# Substitutions in a nanobody against a Paenibacillus LytTR-type protein

An aspartate sits beside a leucine in a helix of the target, putting charge next to a hydrophobic side chain. The target is an HTH LytTR-type domain-containing protein from Paenibacillus, possibly just one domain of it. Every structure and binding verdict here comes from computation, with nothing measured.

Target: MLQVSSAAPSRNVYEEFNPKLDAYYFKIGDYGLISFHGRNYTIKKRMSSADKAKLLSDSSFYRLTSNFYVNLDKITHIENQALYFKDKISGDKCIPVSRRTQEQIRRLLIKMNHIAI

Starting nanobody: EVQLVESGGGLVQAGESLRLSCAASGSISSYFWVGWYRQPPGKQREGVAAIILGDILEYAESVKGRFAISKANAKNTVYLQMNSLRPEDTAVYYCKVANLRTSYWGQGTQVTVSS

A model of the two together, with the target as the first chain:
């Protein structure tokens, strides 16, 4: 059987996709089609009502709007009213947010990871 | 998995300075918590300084104004500048990086401050 490598060396997200581990954020489109956005890819899936409910109830994801969720575990810094998911120069992996939303997410991440200093 | 190796520790006189470095085997920019802990002789490990979400700096009250944390993402390195050292700063200093679900520790470097 011929095996063809088509993905990055560490993980093949097309075979082992896990939203919590792989997605930076996702958007809910028409007719239940969900677009998962990762490092340099987008995976679109139509999800059952049960799988969708599990996804939306997962505490790893923060609701920006009814159709737009960000993965809190993938946010690496917050600067100038934008969420960043990797230390890249390119701006295509940042999400603009309101000042209020920026501060809400900042407080949440600090509280969840606060170390008594 | 990332490996962290601290360096720059040593024996110094009170009032002197030291700069600690923590070299990571992988990208530290992937962690929204990056910082330093220390373990004084016979005591529990305690937090010293951290960089949170890329730009929030936190310090233990006992080191504010004397210590400064920084990082160089391109070099995968975290620094701790320690000025005006006191005998009570004597400890093994540990580097740590963390996300929501994971954290990694270095093996530590000894800092000894004599009076």
């Amino acid at each position: 059987m011929l095996q063809v490598s088509s993905a990055a060396p560490s993980r093949n997200v097309y075979e082992e996709f896990n939203p919590k581990l792989d997605a930076y954020y996702f958007k809910i489109g028409d007719y239940g089609l969900i677009s998962f956005h990762g490092r340099n890819y987008t995976i679109k899936k139509r999800m059952s009502s049960a799988d969708k409910a599990k996804l939306l109830s997962d505490s790893s994801f923060y609701r920006l709007t009814s159709n737009f969720y960000v993965n809190l575990d993938k946010i690496t810094h917050i600067e100038n009213q934008a969420l960043y998911f990797k230390d890249k120069i390119s701006g295509d992996k940042c999400i603009p947010v309101s000042r209020r939303t920026q501060e809400q997410i900042r407080r949440l991440l600090i509280k969840m990871n606060h170390i008594a200093i | 998995e990332v490996q962290l190796v601290e360096s720059g520790g040593g024996l110094v006189q009170a009032g002197e300075s030291l700069r600690l470095s923590c070299a990571a085997s992988g990208s530290i920019s992937s962690y929204f918590w990056v910082g330093w802990y220390r373990q004084p002789p016979g005591k529990q490990r305690e937090g010293v300084a951290a960089i949170i979400l890329g730009d929030i700096l936190e310090y233990a009250e006992s080191v504010k104004g004397r210590f400064a944390i920084s990082k160089a993402n391109a070099k995968n390195t975290v620094y701790l500048q320690m000025n005006s050292l006191r005998p009570e700063d004597t400890a093994v200093y540990y580097c740590k990086v963390a996300n929501l679900r994971t954290s990694y520790w270095g093996q530590g470097t000894q800092v000894t401050v004599s009076s």

Numbering is sequential along each chain, with no antibody scheme. Substitutions are always in the nanobody, and the residues they contact are the target's.

## Design 1: W33->T

W33 lies in CDR1, with unknown contacts because the starting nanobody has no reliable pose. Is predicted binding better after W33->T?

Result: No, it is predicted to be worse. The pose stays uncertain, so contacts cannot say why.

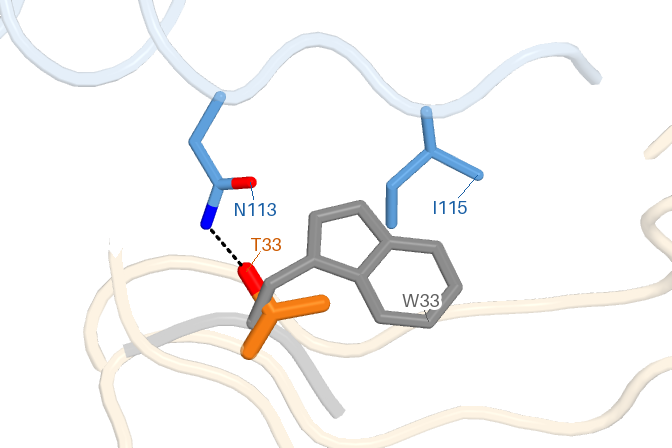
W33->T with target N113 and I115; close-ups show old side chains gray, new ones orange and target residues blue. Here and below, any dashes link polar atoms that lie close in one sampled model; the discussion ignores those that don't recur across predictions.

## Design 2: F32->W, I56->H

F32 (CDR1) and I56 (CDR2) likewise have no known partners. Is this variant predicted to outperform the starting nanobody?

Result: No, it underperforms in the prediction, again without an interpretable pose.

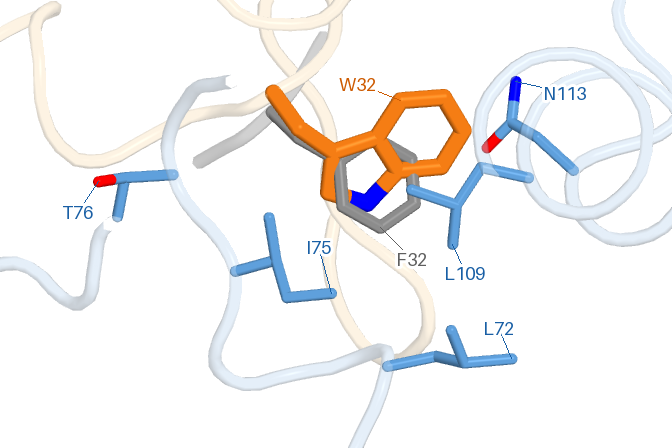
F32->W with target T76, L109 and N113.

## Design 3: F32->S

The ring of F32 gives way to a small polar group. Can this be regarded as beneficial for predicted engagement?

Result: No, it is computed to be about inconsequential. The pose remains unresolved.

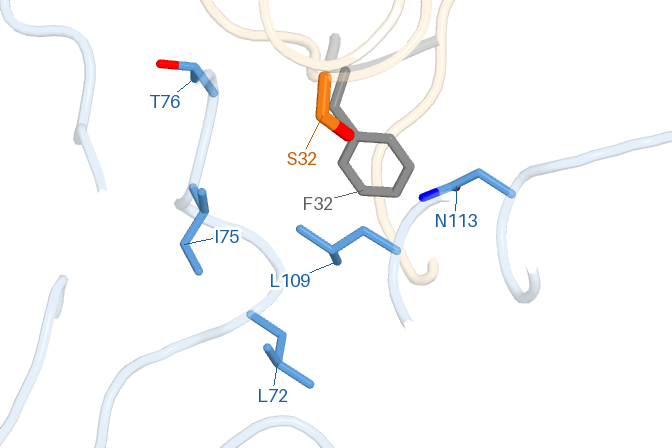
F32->S with target T76, L109 and N113.

## Design 4: F32->W

Here F32 alone is enlarged. Does that weaken or strengthen predicted binding?

Result: It weakens predicted binding. Tryptophan is unfavorable even without I56->H, though no trustworthy pose shows why.

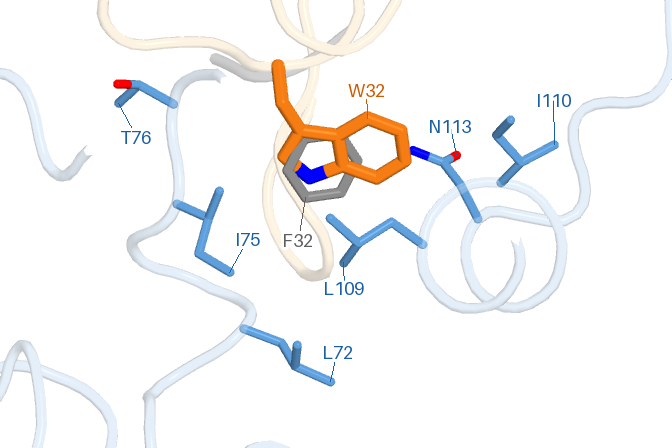
F32->W with target T76, L109 and I110.

## Design 5: S30->D, W33->F, L100->F

S30 and W33 lie in CDR1 and L100 in CDR3, all without established contacts. Could these substitutions give a tighter modelled hold?

Result: Yes, the modelled hold is tighter, and this becomes the best design so far. A credible pose appears, with D30 against target K86 and F33 against N113 and H114. F100 meets target S60, L72, D73, L108, L109 and M112, and its backbone hydrogen-bonds to D73. That largely hydrophobic patch plausibly suits a ring, but no substitution can claim sole credit.

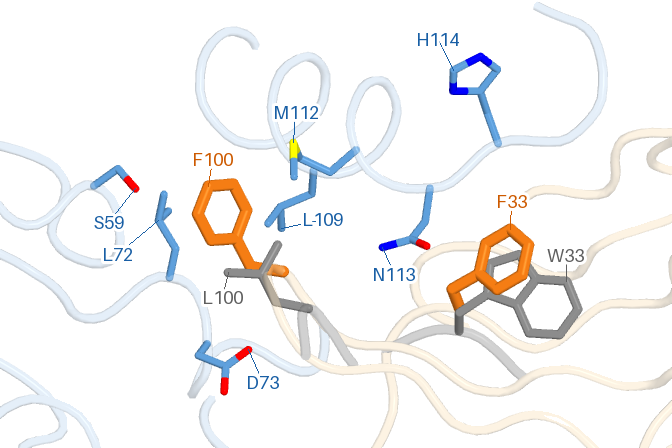
L100->F and W33->F with target L72, M112 and N113.

## Design 6: F32->S

F32 now rests on target T76, L109 and N113. Is predicted binding better after F32->S here?

Result: Yes, it is predicted to be far better, and this is the new best design so far. S32 touches only T76. Binder F33 gains target I115, I52 gains L109, and framework Y37 hydrogen-bonds to the N113 backbone, while the E58 contact with I115 and the N99 bond to N113 go. Removing bulk probably lets these neighbors settle closer. Design 3 shows that this benefit depends on the surrounding sequence.

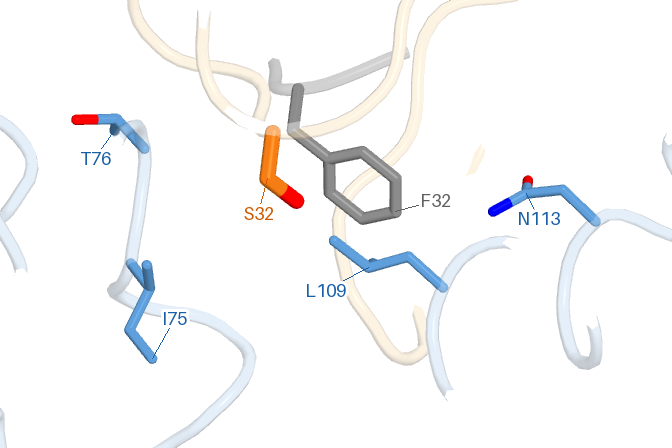
F32->S with target T76, L109 and N113.

## Design 7: S32->H, D55->S, A98->G

S32 touches target T76, D55 (CDR2) has no lasting partner, and A98 (CDR3) grazes N113. Is this variant predicted to outperform design 6?

Result: No, it is predicted to underperform. H32 adds target L109, while S55 and G98 gain nothing. Binder I52 loses L109 and E58 loses its salt bridge to R106. A ring at 32 may crowd I52 out, though the other substitutions could contribute.

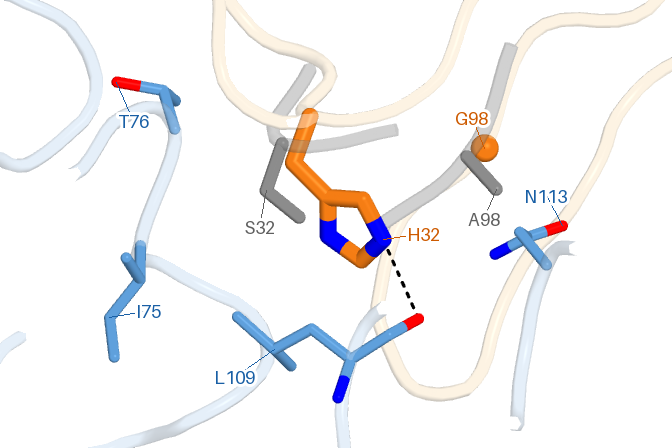
S32->H and A98->G with target T76, L109 and N113.

## Design 8: D55->Y, N99->T

D55 lacks a steady partner, and N99 (CDR3) lies against target D73. Is the pair beneficial for predicted engagement?

Result: No, it is computed to make little difference, so design 6 stays. Y55 touches target I78 and hydrogen-bonds to Q102, and T99 hydrogen-bonds to D73. The new bonds may merely replace bonds to water.

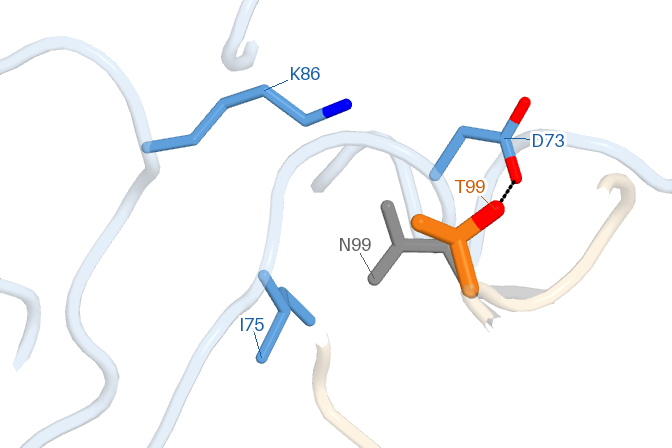
N99->T with target D73, I75 and K86.

## Design 9: S32->L, F33->L, G54->L

S32 contacts target T76, F33 covers N113 and I115, and G54 (CDR2) brushes T76 and H77. Do three leucines weaken or strengthen predicted binding?

Result: They greatly weaken predicted binding. L32 meets target H77 and L109, L33 adds L109, and L54 reaches E79. However, binder D30 loses K86, L53 loses H77, and F100 loses its backbone bond to D73. The added bulk probably shifts the loops.

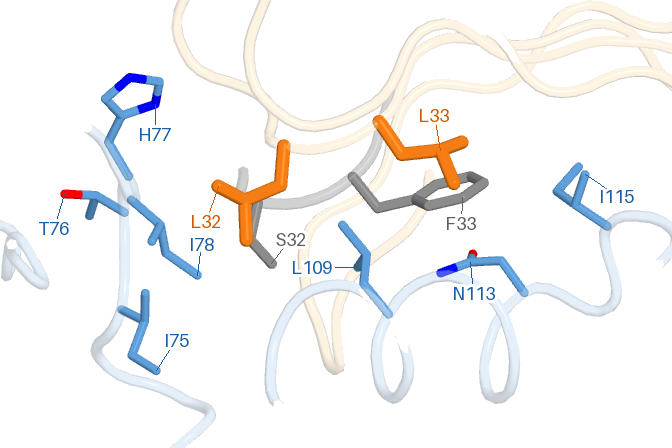
S32->L and F33->L with target H77, L109 and I115.

## Design 10: F33->H, L53->Y

F33 sits on target N113 and I115. L53 (CDR2) nestles among H77, I78, I105, R106 and L109, with a backbone-to-backbone hydrogen bond to I78. Could these substitutions tighten the modelled hold?

Result: No, the modelled hold is far looser, with no dependable pose. Tyrosine may overfill the leucine's space, or histidine may be too polar beside I115.

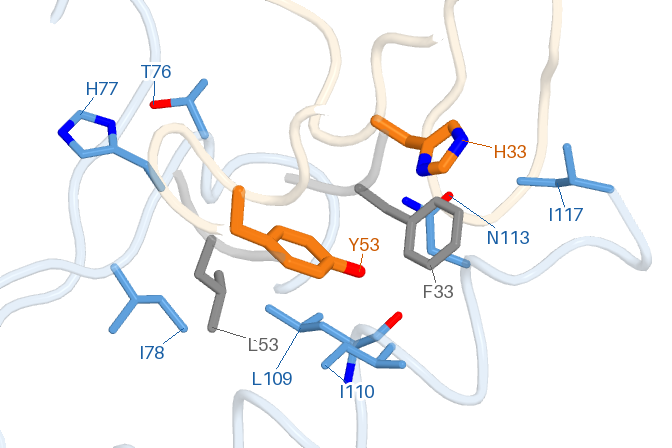
L53->Y and F33->H with target I78, L109 and N113.

## Design 11: F33->Y, G54->K

F33 contacts target N113 and I115, while G54 skims T76 and H77. Is predicted binding better after these substitutions?

Result: No, it is predicted to be worse. K54 touches target H77 and forms a salt bridge with E79, but Y33 keeps only N113. Binder A50 also loses I115, and I52 loses L109. The salt bridge apparently cannot repay the lost hydrophobic packing.

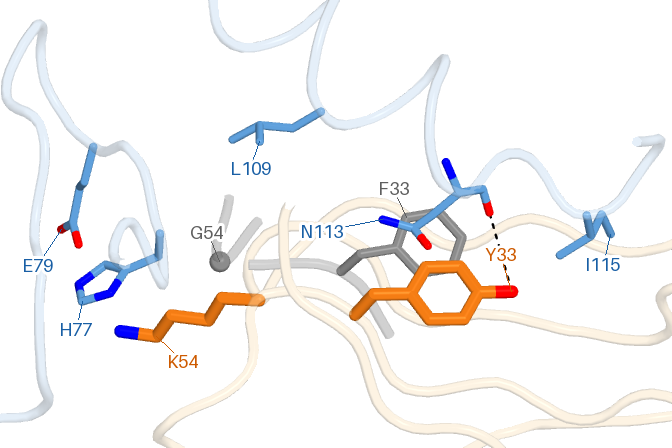
F33->Y and G54->K with target E79, N113 and I115.

## Design 12: F100->Y

F100 lies against target S59, S60, L72, D73 and M112. Is the tyrosine variant predicted to outperform design 6?

Result: No, it is predicted to underperform. Y100 keeps the backbone bond to D73 but trades the serines for L108 and L109. Binder F33 loses I115 and I52 loses L109, although D55 gains a salt bridge to R106. The extra hydroxyl probably forces the ring to reseat, disturbing distant contacts.

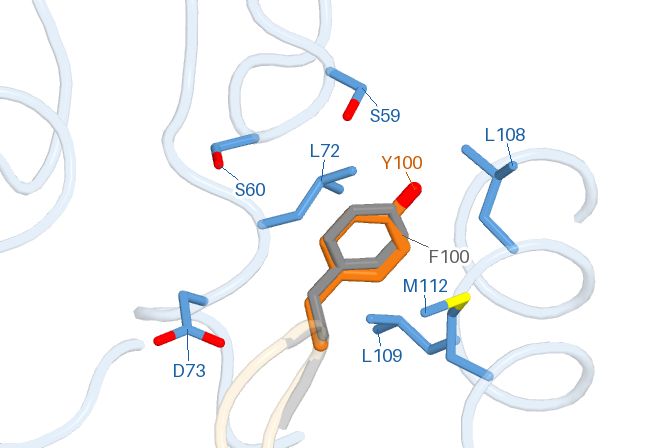
F100->Y with target S60, L72 and L108.

## Design 13: D55->Y, I56->Q, F100->S

D55 has no stable contact, I56 leans on target R106, and F100 occupies the L72 and M112 patch. Is this set beneficial for predicted engagement?

Result: No, it is roughly neutral in the prediction, and design 6 stays. Y55 touches target I78, and Q56 retains R106. S100 keeps L72, M112 and the backbone bond to D73, adding a side-chain bond to D73. The ring therefore seems dispensable, at least in this combination.

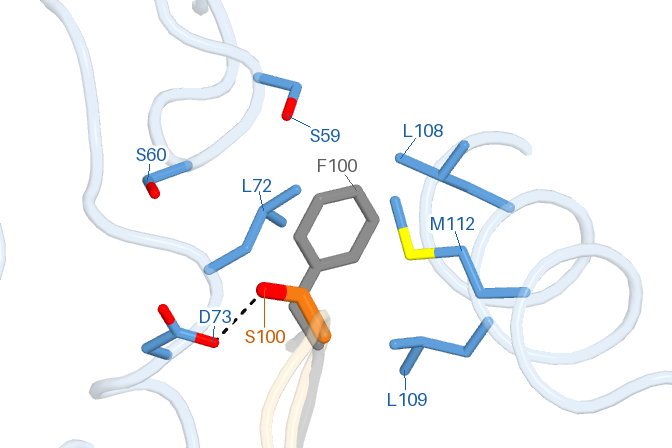
F100->S with target L72, D73 and M112.

## Design 14: S32->V, K96->G, A98->V

S32 touches target T76. In CDR3, K96 hydrogen-bonds to N113, which A98 just reaches. Do these substitutions weaken or strengthen predicted binding?

Result: Predicted binding weakens sharply, and the pose becomes unreliable. Losing the lysine's bond or crowding by the branched valines could be responsible.

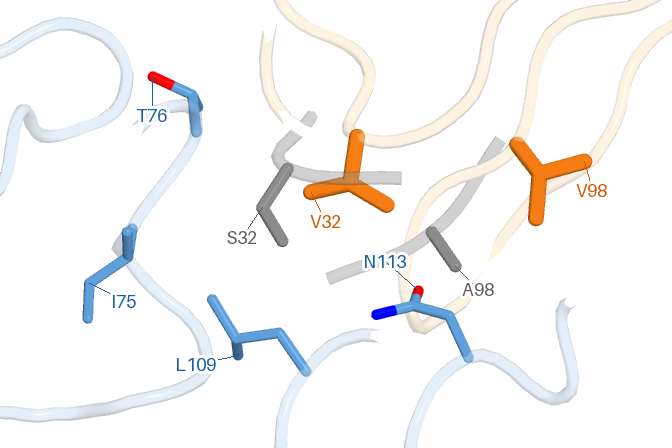
S32->V and A98->V with target T76 and N113.

## Design 15: L53->W, F100->S, R101->S

L53 packs around target I78, and F100 on L72 and M112. R101 (CDR3) forms a salt bridge with D73 and hydrogen-bonds to S60, but lies near the positive K20. Could these substitutions tighten the modelled hold?

Result: No, the modelled hold is far looser, and no convincing pose remains. Since design 13 tolerates S100 and design 10 also enlarges L53, the tryptophan is a reasonable suspect.

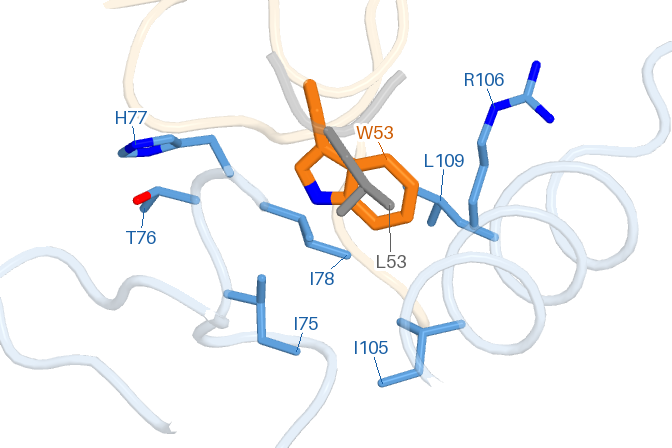
L53->W with target H77, I78 and L109.

## Design 16: A98->S, R101->S

A98 is at the edge of target N113, and R101 pairs with D73 close to K20. Is predicted binding better after two serines replace them?

Result: Yes, it is predicted to be better, making this the best design so far. S98 hydrogen-bonds to N113, and S101 bonds to D73 through backbone and side chain. The new bond and relief from repulsion by K20 may together outweigh the lost salt bridge.

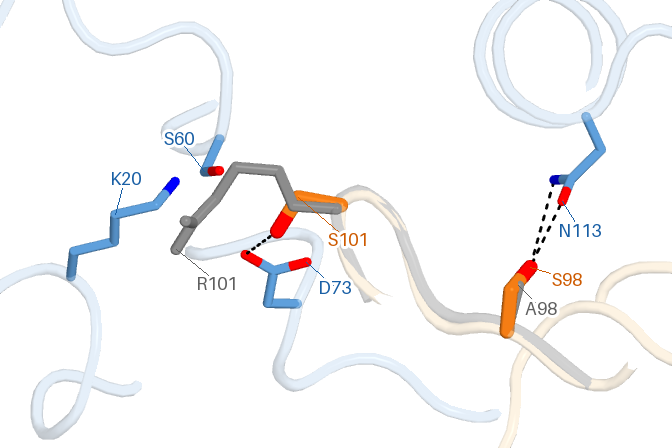
R101->S and A98->S with target K20, D73 and N113.

## Design 17: I56->E, F100->L, S101->R

I56 rests on target R106, while F100 and S101 both bond to D73. Is this variant predicted to outperform design 16?

Result: No, it is predicted to underperform badly. E56 forms salt bridges with target R107 and K111, L100 touches only L109, and R101 has no steady partner. Binder N99 also leaves D73. The nanobody appears to have shifted, giving up its CDR3 anchor.

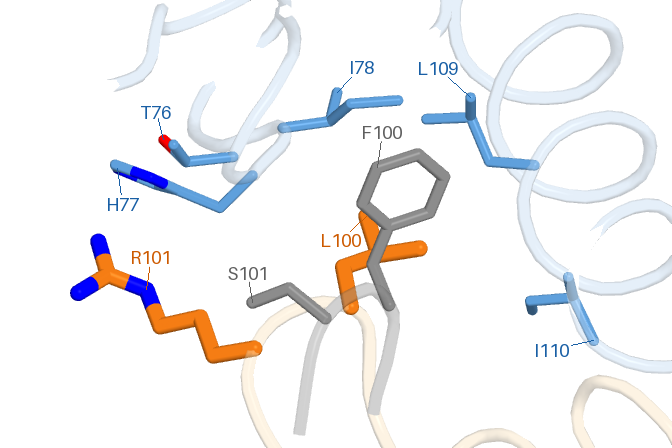
F100->L and S101->R with target I78, L109 and I110, the old binder laid onto the new pose.

## What the target wants

Design 16 is the overall best, with a confidently modelled interface and far better predicted binding than the start. It carries S30->D, F32->S, W33->F, A98->S, L100->F and R101->S.

Final nanobody: EVQLVESGGGLVQAGESLRLSCAASGSISDYSFVGWYRQPPGKQREGVAAIILGDILEYAESVKGRFAISKANAKNTVYLQMNSLRPEDTAVYYCKVSNFSTSYWGQGTQVTVSS

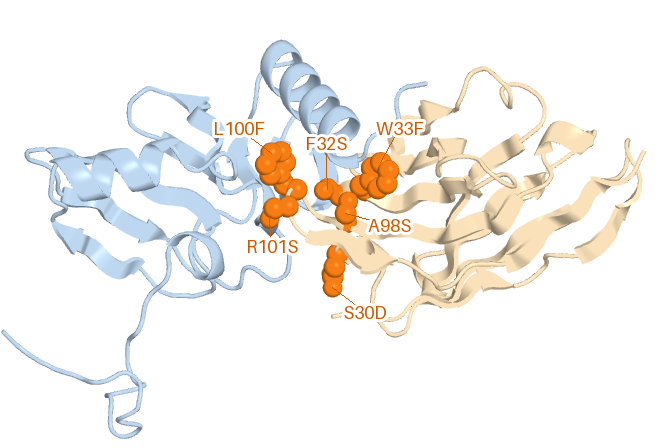
The final complex, with target pale blue, binder pale orange and side chains that differ from the start as orange spheres.

The predictions favor hydrogen bonds to target D73 from the binder backbone at 100 and 101 and from a small polar side chain at 101. Phenylalanine at 100 covers target L72 and M112, though serine passes in one combination. Target N113 takes bonds from binder Y37, K96 and S98.

They also favor hydrophobic packing, with binder F33 and A50 on target I115, I52 on L109, and L53 against I78. Binder position 32 does best as a small serine.

They disfavor bulk at 32 and tyrosine at 100. Large rings at 53, polar rings at 33 and large residues at 54 also look risky, though each is tried only alongside other substitutions. New salt bridges do not make up for disturbed packing or a lost hold on target D73.